A binder for this site has to cover exposed aromatic and aliphatic side chains while accommodating the acids, amides and free backbone groups that lie among them. The surface belongs to a DprA winged helix domain-containing protein from unclassified Nitrospirota, and the binder is an antibody Fv. All structures and binding effects here are computed predictions, and none is an experimental measurement.

The target sequence is: MSRHHSRCEELVLSVLRSSGSLTIEQATAKLPELSWNELFHAVDALSRRGAIILRRSGFEYELRSCASRLEEQTI

The starting Fv is: VH: QVQLVESGGGVVRPGRSLRLSCAASGFTIRSYAMNWVRQAPGKGLEWVAYISAYVGITYYRDSVKGRFTISRDDSKNTLYLQMNSLRTEDTAVYYCARLGYRYEDGDVIYLGFDVWGLGTTVTVSS VL: DIVMTQSPLSLSVTPGEPASISCRSSQSLVSGNGKSDLDWYLQKPGHSPQLLIYLASNRASGVPDRFSGSGSGTEYTLKISRVEAEDVGVYYCMQTRRGPYTFGQGTKLEIK

A model of the two together, with the target as the first chain:
């Protein structure tokens, strides 16, 4: 099987494309269909591959897409 | 053989610190989410802390947040629990546990805590 | 936090007879893929816990087929079709739907 993003990884990427950045708590709220294990696994896999940027701030983790679509508007 | 062995338990006074170790063999610890679970004398099981595979996202039960730190050393294949500001209610046997998984059609399927250590005893008393 | 409530908290069973343990959650444990994020563990006297059932109904490796799990939503059952002496211990359900992970209070199984 060719390497593709998993269902859980695609769901995370989808909410990040629409929001730009999210905390893990916000991602949980937007993806109620994912279990806690599924969300953390997807975040780990995406971060390790460089598809998202994961930042820790205090006790929170923030997810950000590698390129913000909100900053790249049509000329 | 897949195995987890805890060490570092002991008897300490309230307010002191201990560091628990959990040595893994037969698998690469960084490839799995790892957990600490504790059991007070005569009581049930209580989840304590979680560290995700690879990038190491951590999460804690509220009663230990800010006092305990889960970590791992991938070169030693070892999980740690640093326990600061210990309280009498932290008295328990501490187990490390591996969260098992497999892939099915490109998706992850979790198998529960499929490997447990033998436990190490922490007693906090004045 | 999702509260897990087991019943009974103890039971005494004649060898060879069935046993049934229930576990209720304060919220649904069903995820978007239709699976229930519920495990069962056995802790034999003097031992660490061992996984019996994952995702409500799947036996872990090496677990005898006399153990079965069922249920969905907020109600789950572990059944032992014919209790043996080695089945003595405390049984726990645990949810992995939401953090923090939470266990039931435990059900002590004894041989009478």
């Amino acid at each position: 099987m060719s390497r593709h993003h998993s269902r859980c990884e695609e769901l995370v990427l989808s909410v990040l494309r629409s929001s730009g950045s999210l905390t893990i708590e916000q991602a949980t709220a937007k993806l109620p269909e994912l279990s806690w294990n599924e969300l953390f696994h997807a975040v780990d896999a995406l971060s390790r591959r460089g598809a998202i940027i994961l930042r820790r701030s205090g006790f929170e983790y923030e997810l950000r897409s590698c390129a913000s679509r909100l900053e790249e508007q049509t000329i | 053989q897949v195995q987890l062995v805890e060490s570092g338990g002991g008897v300490v006074r309230p307010g002191r610190s201990l560091r628990l170790s959990c040595a893994a063999s037969g698998f690469t610890i960084r490839s799995y989410a790892m957990n600490w679970v504790r059991q007070a004398p005569g009581k049930g099981l209580e989840w304590v802390a979680y560290i995700s595979a690879y990038v190491g996202i951590t999460y804690y039960r509220d009663s230990v947040k800010g006092r305990f730190t889960i970590s791992r050393d991938d070169s030693k294949n070892t999980l740690y629990l640093q326990m600061n500001s210990l309280r009498t209610e932290d008295t328990a046997v501490y187990y490390c546990a591996r969260l098992g998984y497999r892939y099915e059609d490109g998706d992850v399927i979790y198998l529960g805590f499929d490997v447990w250590g033998l436990g190490t005893t922490v007693t906090v008393s004045s | 936090d999702i509260v897990m409530t087991q019943s009974p908290l103890s039971l005494s069973v004649t060898p060879g007879e069935p046993a049934s343990i229930s576990c209720r959650s304060s919220q649904s444990l069903v995820s978007g893929n239709g699976k229930s994020d519920l495990d069962w563990y056995l802790q034999k006297p003097g031992h660490s816990p061992q996984l019996l059932i994952y995702l409500a109904s799947n036996r872990a490796s090496g677990v005898p087929d006399r153990f079965s799990g069922s249920g969905s939503g907020t109600e789950y059952t572990l059944k032992i079709s014919r209790v043996e002496a080695e089945d003595v211990g405390v049984y726990y359900c645990m949810q992995t739907r939401r953090g923090p992970y939470t266990f039931g209070q435990g059900t002590k199984l004894e041989i009478k």

Numbering runs sequentially along each chain. Antibody residues are marked heavy or light, and all others belong to the target. At the start, CDR-H2 lies over F40 and D44 on the site's central helix, CDR-H3 meets N37, E38 and H41, and the light chain holds W36 and the preceding loop. Each round is compared with the baseline, the best design so far, and its mutations are carried forward only if it scores higher.

The first round pairs heavy S52E with heavy Y59G and scores below the starting design. Heavy S52 hydrogen-bonds to D44, whereas the glutamate lies against F40 and D44, putting acid beside acid. The glycine gives up the tyrosine's packing against W36 and F40. Either change could account for the loss.

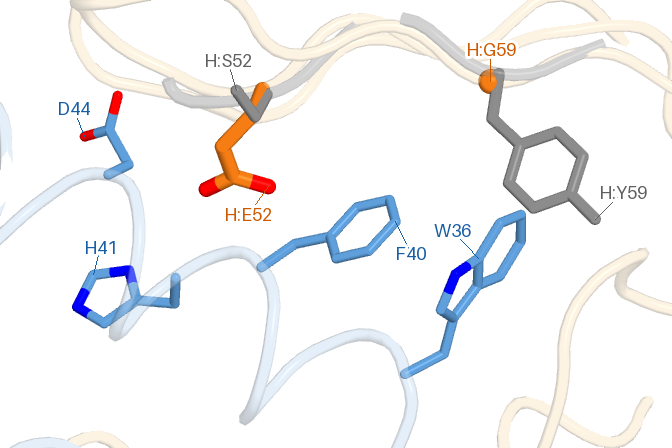
Heavy S52E and Y59G near W36, F40, H41 and D44, with old side chains in gray, new ones in orange and target residues in blue. Each close-up shows one of several predicted models, with close polar atoms joined by dashes; the text goes by what most predictions agree on, which may be fewer bonds.

Heavy V55K with light N33R is predicted to bind far worse. In the baseline, heavy V55 rests against D44 and light N33 hydrogen-bonds to E38. Positive charges might seem suited to those acids, but the variant cannot be placed reliably on the target, so there are no new contacts to interpret.

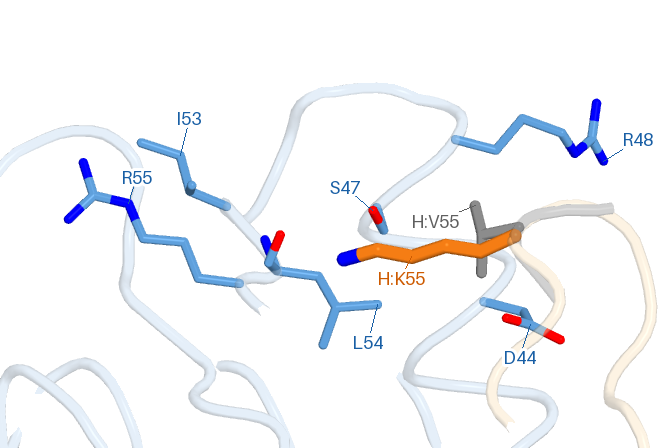
Heavy V55K, laid onto the earlier design's pose, near D44, S47, R48 and L54.

Heavy Y110S scores above the baseline and replaces it. The tyrosine lies across N37, E38 and H41, bonding to H41 and the N37 backbone, while the serine makes only a hydrogen bond to N37. Nearby, heavy D107 gains bonds to S6 and the C8 backbone, though heavy I57 loses some packing. Perhaps the tyrosine, for all its contacts, holds CDR-H3 in a less favorable position.

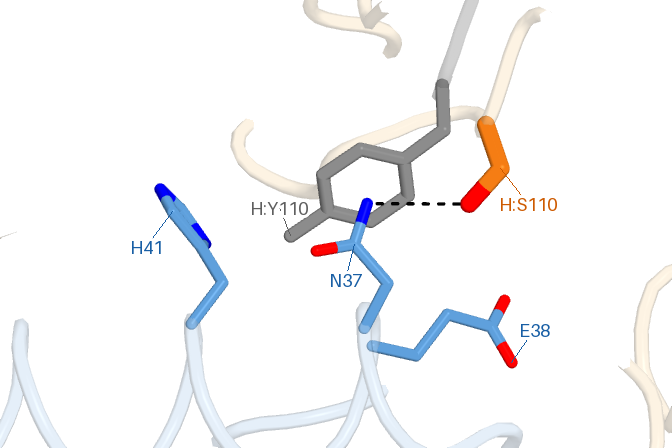
Heavy Y110S beside N37, E38 and H41.

With heavy Y50N, the design is predicted to bind worse. The tyrosine sits against both W36 and F40, but asparagine only grazes F40. A short polar amide is probably poor cover for these aromatic rings.

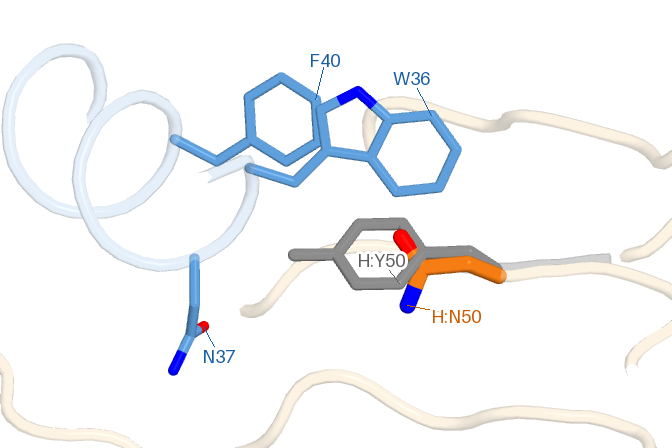
Heavy Y50N with W36, N37 and F40.

The next round combines heavy S52W and light G32D, and it scores far below the baseline. The tryptophan extends the serine's contact with F40 to N37 and H41, and the aspartate forms a salt bridge to R7, which the glycine hardly reached. However, heavy W47 leaves W36, heavy L99 leaves N37, and heavy D107 loses S6. The new contacts may come at the expense of the overall fit, though neither mutation can be singled out.

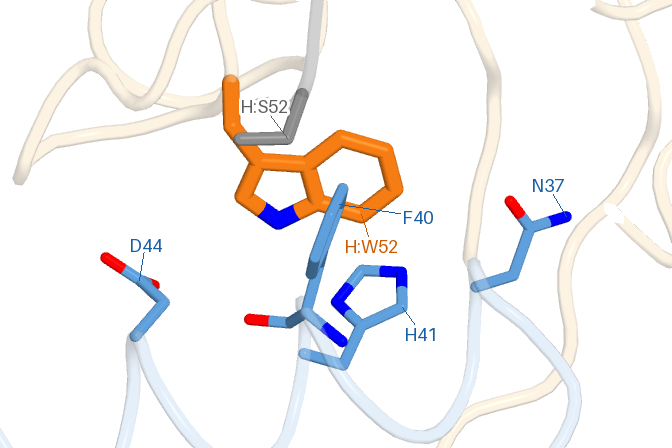
Heavy S52W among N37, F40, H41 and D44.

Heavy Y101D scores level with the baseline. The tyrosine only brushes N37 and the aspartate has no lasting contact, so this position seems to contribute little in this design.

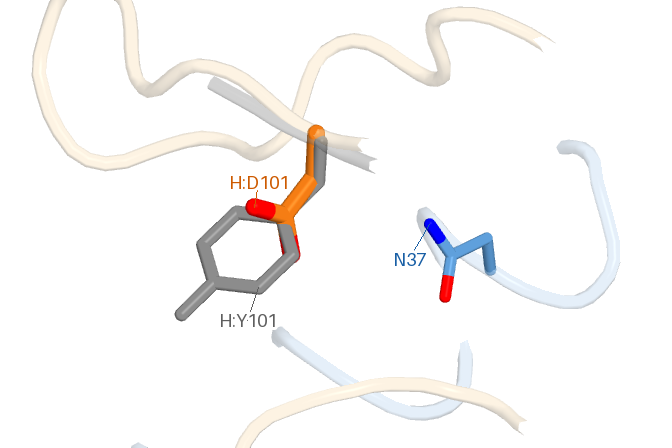
Heavy Y101D shown with N37.

Heavy V108P leaves predicted binding essentially unchanged. Valine touches N37 and H41, and proline touches E38 and H41. Either compact nonpolar residue apparently serves beside the histidine.

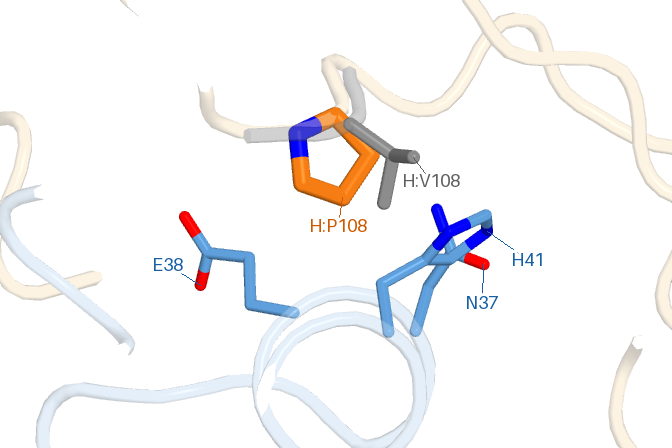
Heavy V108P near N37, E38 and H41.

Heavy Y50L is predicted to bind about as well as the baseline. Leucine loses the tyrosine's contact with F40 but stays against W36. Taken with the asparagine result, this suggests that the position needs hydrophobic bulk, which need not be a ring.

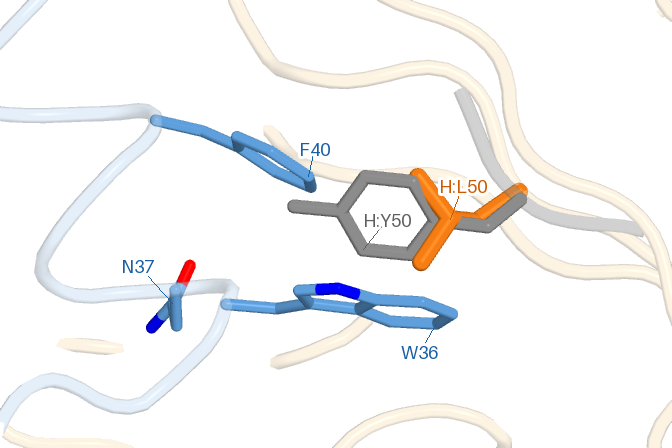
Heavy Y50L with W36, N37 and F40.

Light R97S scores below the baseline. Here the arginine only skims the loop from P32 to S35, and the serine skims L34 and S35. Lost reach may matter, but such faint contacts do not really explain the result.

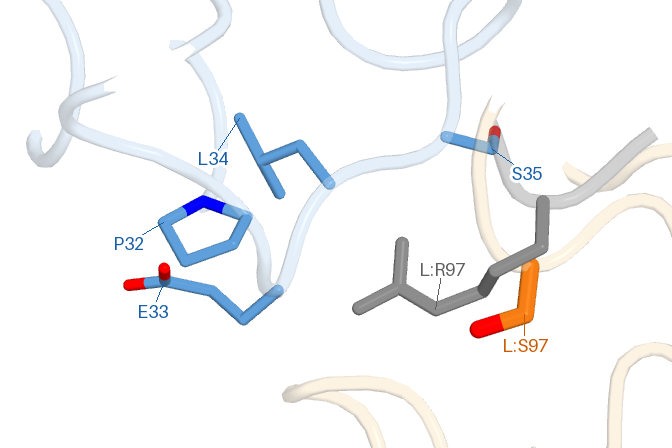
Light R97S alongside P32, E33, L34 and S35.

Its neighbor's mutation, light R98N, is predicted to bind worse. The arginine lies against P32, while asparagine loses that packing and makes only glancing contact with W36. The shorter side chain probably cannot span the distance to the loop.

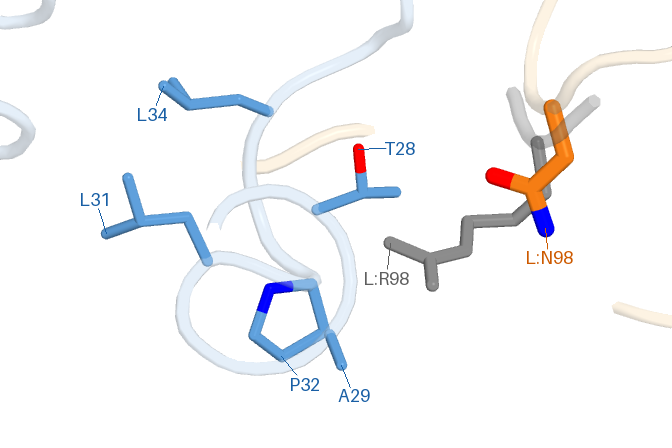
Light R98N near T28, L31, P32 and L34.

Heavy D107N scores below the baseline. The aspartate accepts hydrogen bonds from S6 and the backbone of R7 and C8, and asparagine keeps only the bond to R7. The two are nearly the same shape, but a carboxylate can accept on both oxygens, which likely suits this cluster of donors in this design.

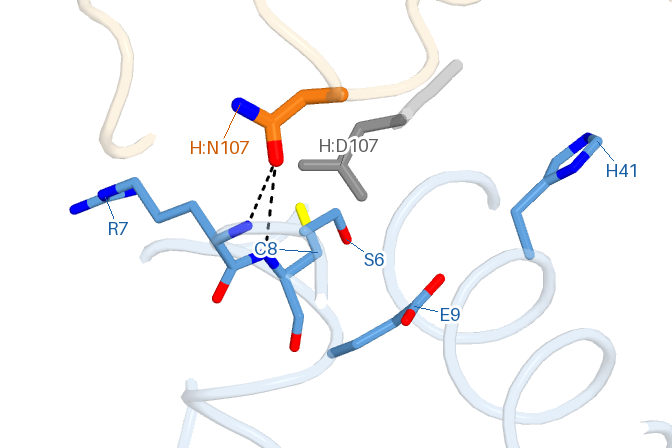
Heavy D107N with S6, R7, C8, E9 and H41.

Heavy V55F makes no appreciable difference to predicted binding. Valine contacts D44 and L54. Phenylalanine keeps both, reaches V43 and bonds to Y61 through its backbone. There seems to be room for a larger hydrophobe, with no clear reward for filling it.

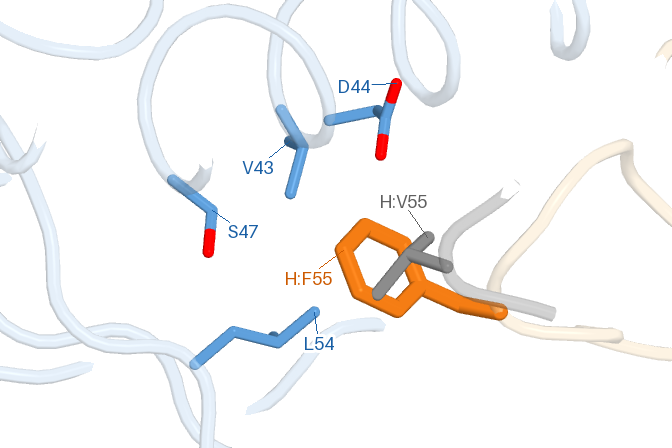
Heavy V55F near V43, D44, S47 and L54.

Together, heavy A53Y and heavy S110T are predicted to bind better, and both enter the baseline. Where alanine had no stable contact, the tyrosine lies against H41 and D44. The threonine exchanges the serine's hydrogen bond to N37 for packing. Around them, heavy S52 bonds to D44, heavy V55 reaches R48 and heavy I57 meets V43. Fuller coverage of the helix by CDR-H2 is a plausible explanation, but the two mutations' contributions cannot be separated.

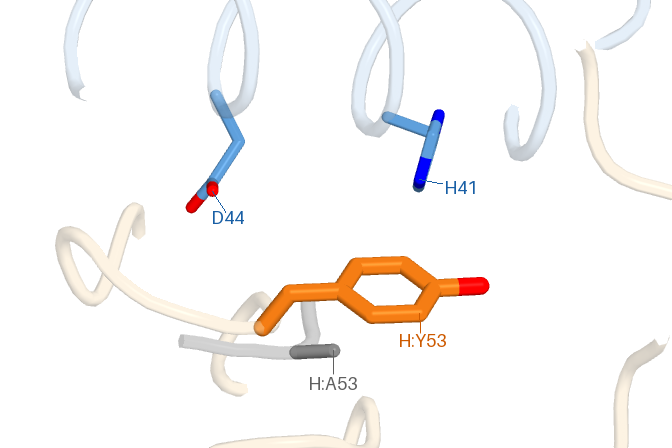
Heavy A53Y beside H41 and D44.

Heavy D107N, repeated on this new baseline, scores about even with it. As before, the bonds to S6 and C8 disappear and the one to the R7 backbone remains. The same local loss may matter less now that CDR-H2 covers more of the helix.

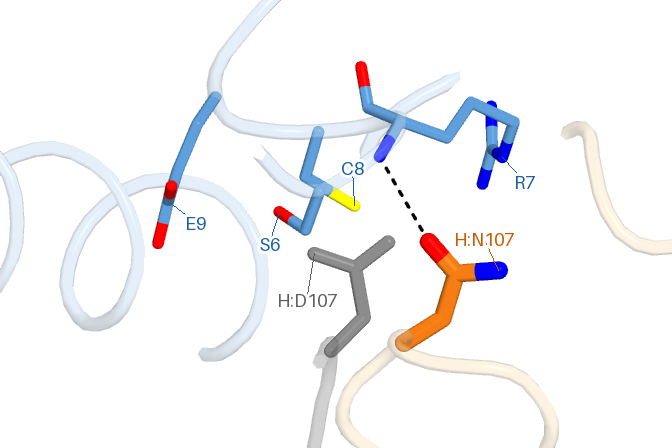
Heavy D107N with S6, R7, C8 and E9.

Heavy I57R is predicted to bind far worse. The isoleucine nestles among I24, F40, V43, D44, L54 and Y61, a mostly hydrophobic patch. No dependable binding geometry emerges for the arginine variant. Presumably the patch cannot accommodate a long, charged side chain, even with D44 nearby.

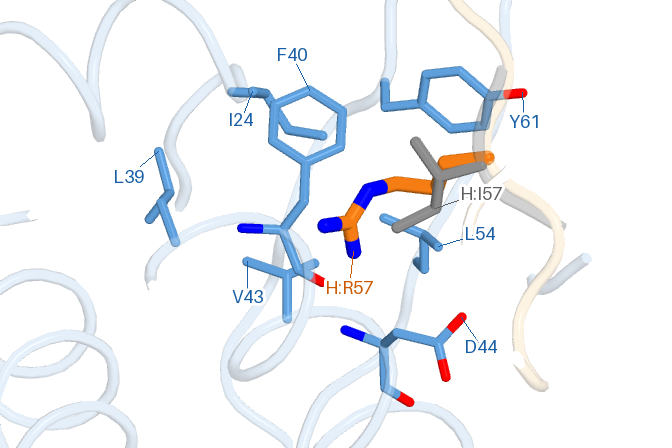
Heavy I57R, laid onto the earlier design's pose, among I24, F40, V43, D44, L54 and Y61.

Light R97I scores below the baseline. In this design the arginine hydrogen-bonds to the backbone of P32 and L34. Isoleucine keeps the main-chain bond to W36 and rests against S35, but its side chain cannot donate hydrogen bonds, and light D37 also loses its bond to S35. Since serine fell short too, the position appears to favor a long donor.

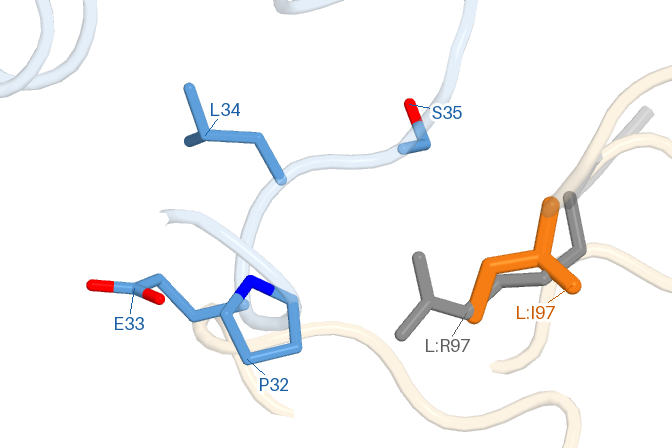
Light R97I alongside P32, E33, L34 and S35.

Heavy T110F is predicted to bind better and becomes the baseline. Threonine touches only N37, whereas phenylalanine covers N37, E38 and H41. Heavy Y53 also reaches A45, heavy Y101 meets H41, and heavy G106 makes a main-chain bond to R7 as heavy D107 loses its hydrogen bonds to S6, R7 and C8. A ring therefore fits here, although replacing tyrosine with serine helped earlier. The tyrosine's hydroxyl may have been the difficulty, or heavy Y53 may have changed the setting. The two rings are never compared in the same background.

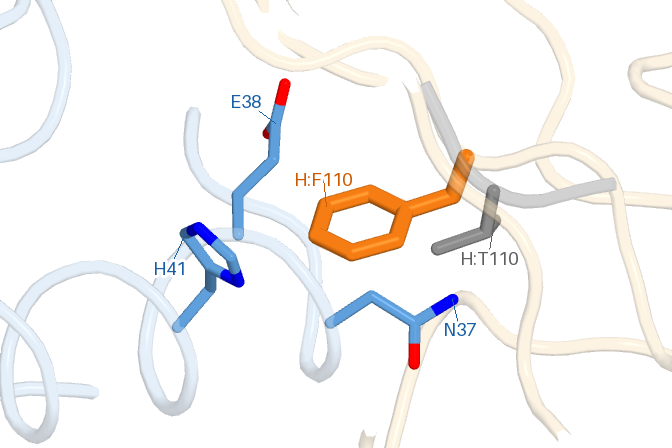
Heavy T110F beside N37, E38 and H41.

Heavy Y103L scores on a par with the baseline. The tyrosine hydrogen-bonds to H41, while leucine makes no persistent contact, and the CDR-H3 interactions with R7 rearrange. The bond to H41 appears dispensable.

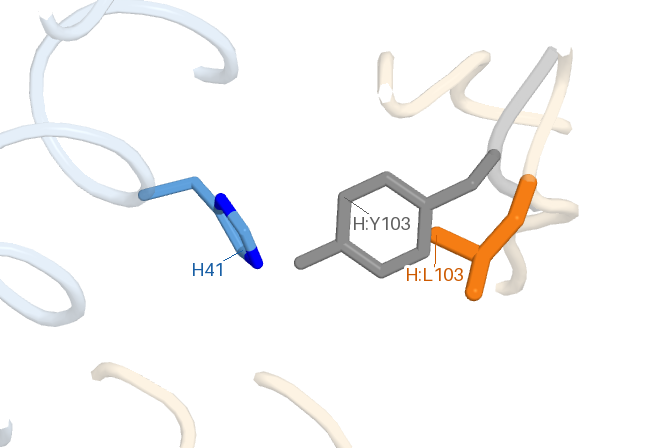
Heavy Y103L shown with H41.

The best design overall is the one from the heavy T110F round. It differs from the start by heavy A53Y and heavy Y110F and is predicted to bind far better, with a confidently modelled interface.

Its sequence is: VH: QVQLVESGGGVVRPGRSLRLSCAASGFTIRSYAMNWVRQAPGKGLEWVAYISYYVGITYYRDSVKGRFTISRDDSKNTLYLQMNSLRTEDTAVYYCARLGYRYEDGDVIFLGFDVWGLGTTVTVSS VL: DIVMTQSPLSLSVTPGEPASISCRSSQSLVSGNGKSDLDWYLQKPGHSPQLLIYLASNRASGVPDRFSGSGSGTEYTLKISRVEAEDVGVYYCMQTRRGPYTFGQGTKLEIK

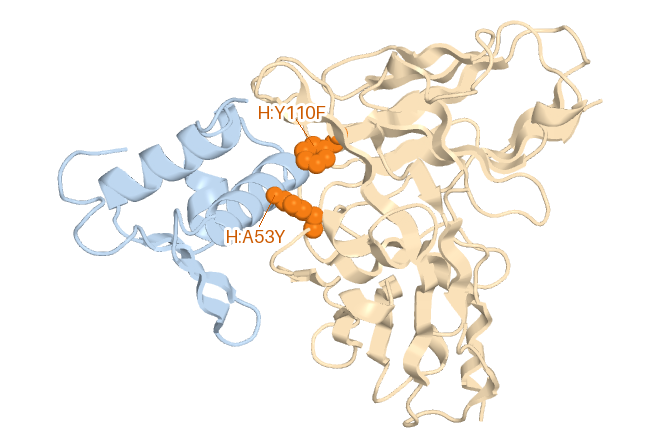
The whole final complex, with the target in pale blue, the binder in pale orange and the side chains that differ from the start as orange spheres.

The predictions favor a binder that covers the central helix with nonpolar surface and offers hydrogen bonds to the loop before it. That means isoleucine at heavy 57 in the patch around F40, V43 and L54, and tyrosine or leucine at heavy 50 by W36 and F40. Phenylalanine at heavy 110 is favored over N37, E38 and H41, in the company of tyrosine at heavy 53. Arginines at light 97 and 98 supply the reach and the donors for the backbone of P32 and L34. Aspartate is the safer choice at heavy 107, though its advantage depends on context. There is latitude for another hydrophobe at heavy 55 or 108, and heavy 101 and 103 tolerate the substitutions tried.

The predictions disfavor arginine at heavy 57, a small polar residue at heavy 50, and shorter replacements for either light-chain arginine. They also argue for keeping heavy 52 small and heavy 59 aromatic, and against adding charge at heavy 55, light 32 or light 33, although that evidence comes only from paired mutations. On this surface, a nearby opposite charge is not enough to make a charged side chain favorable.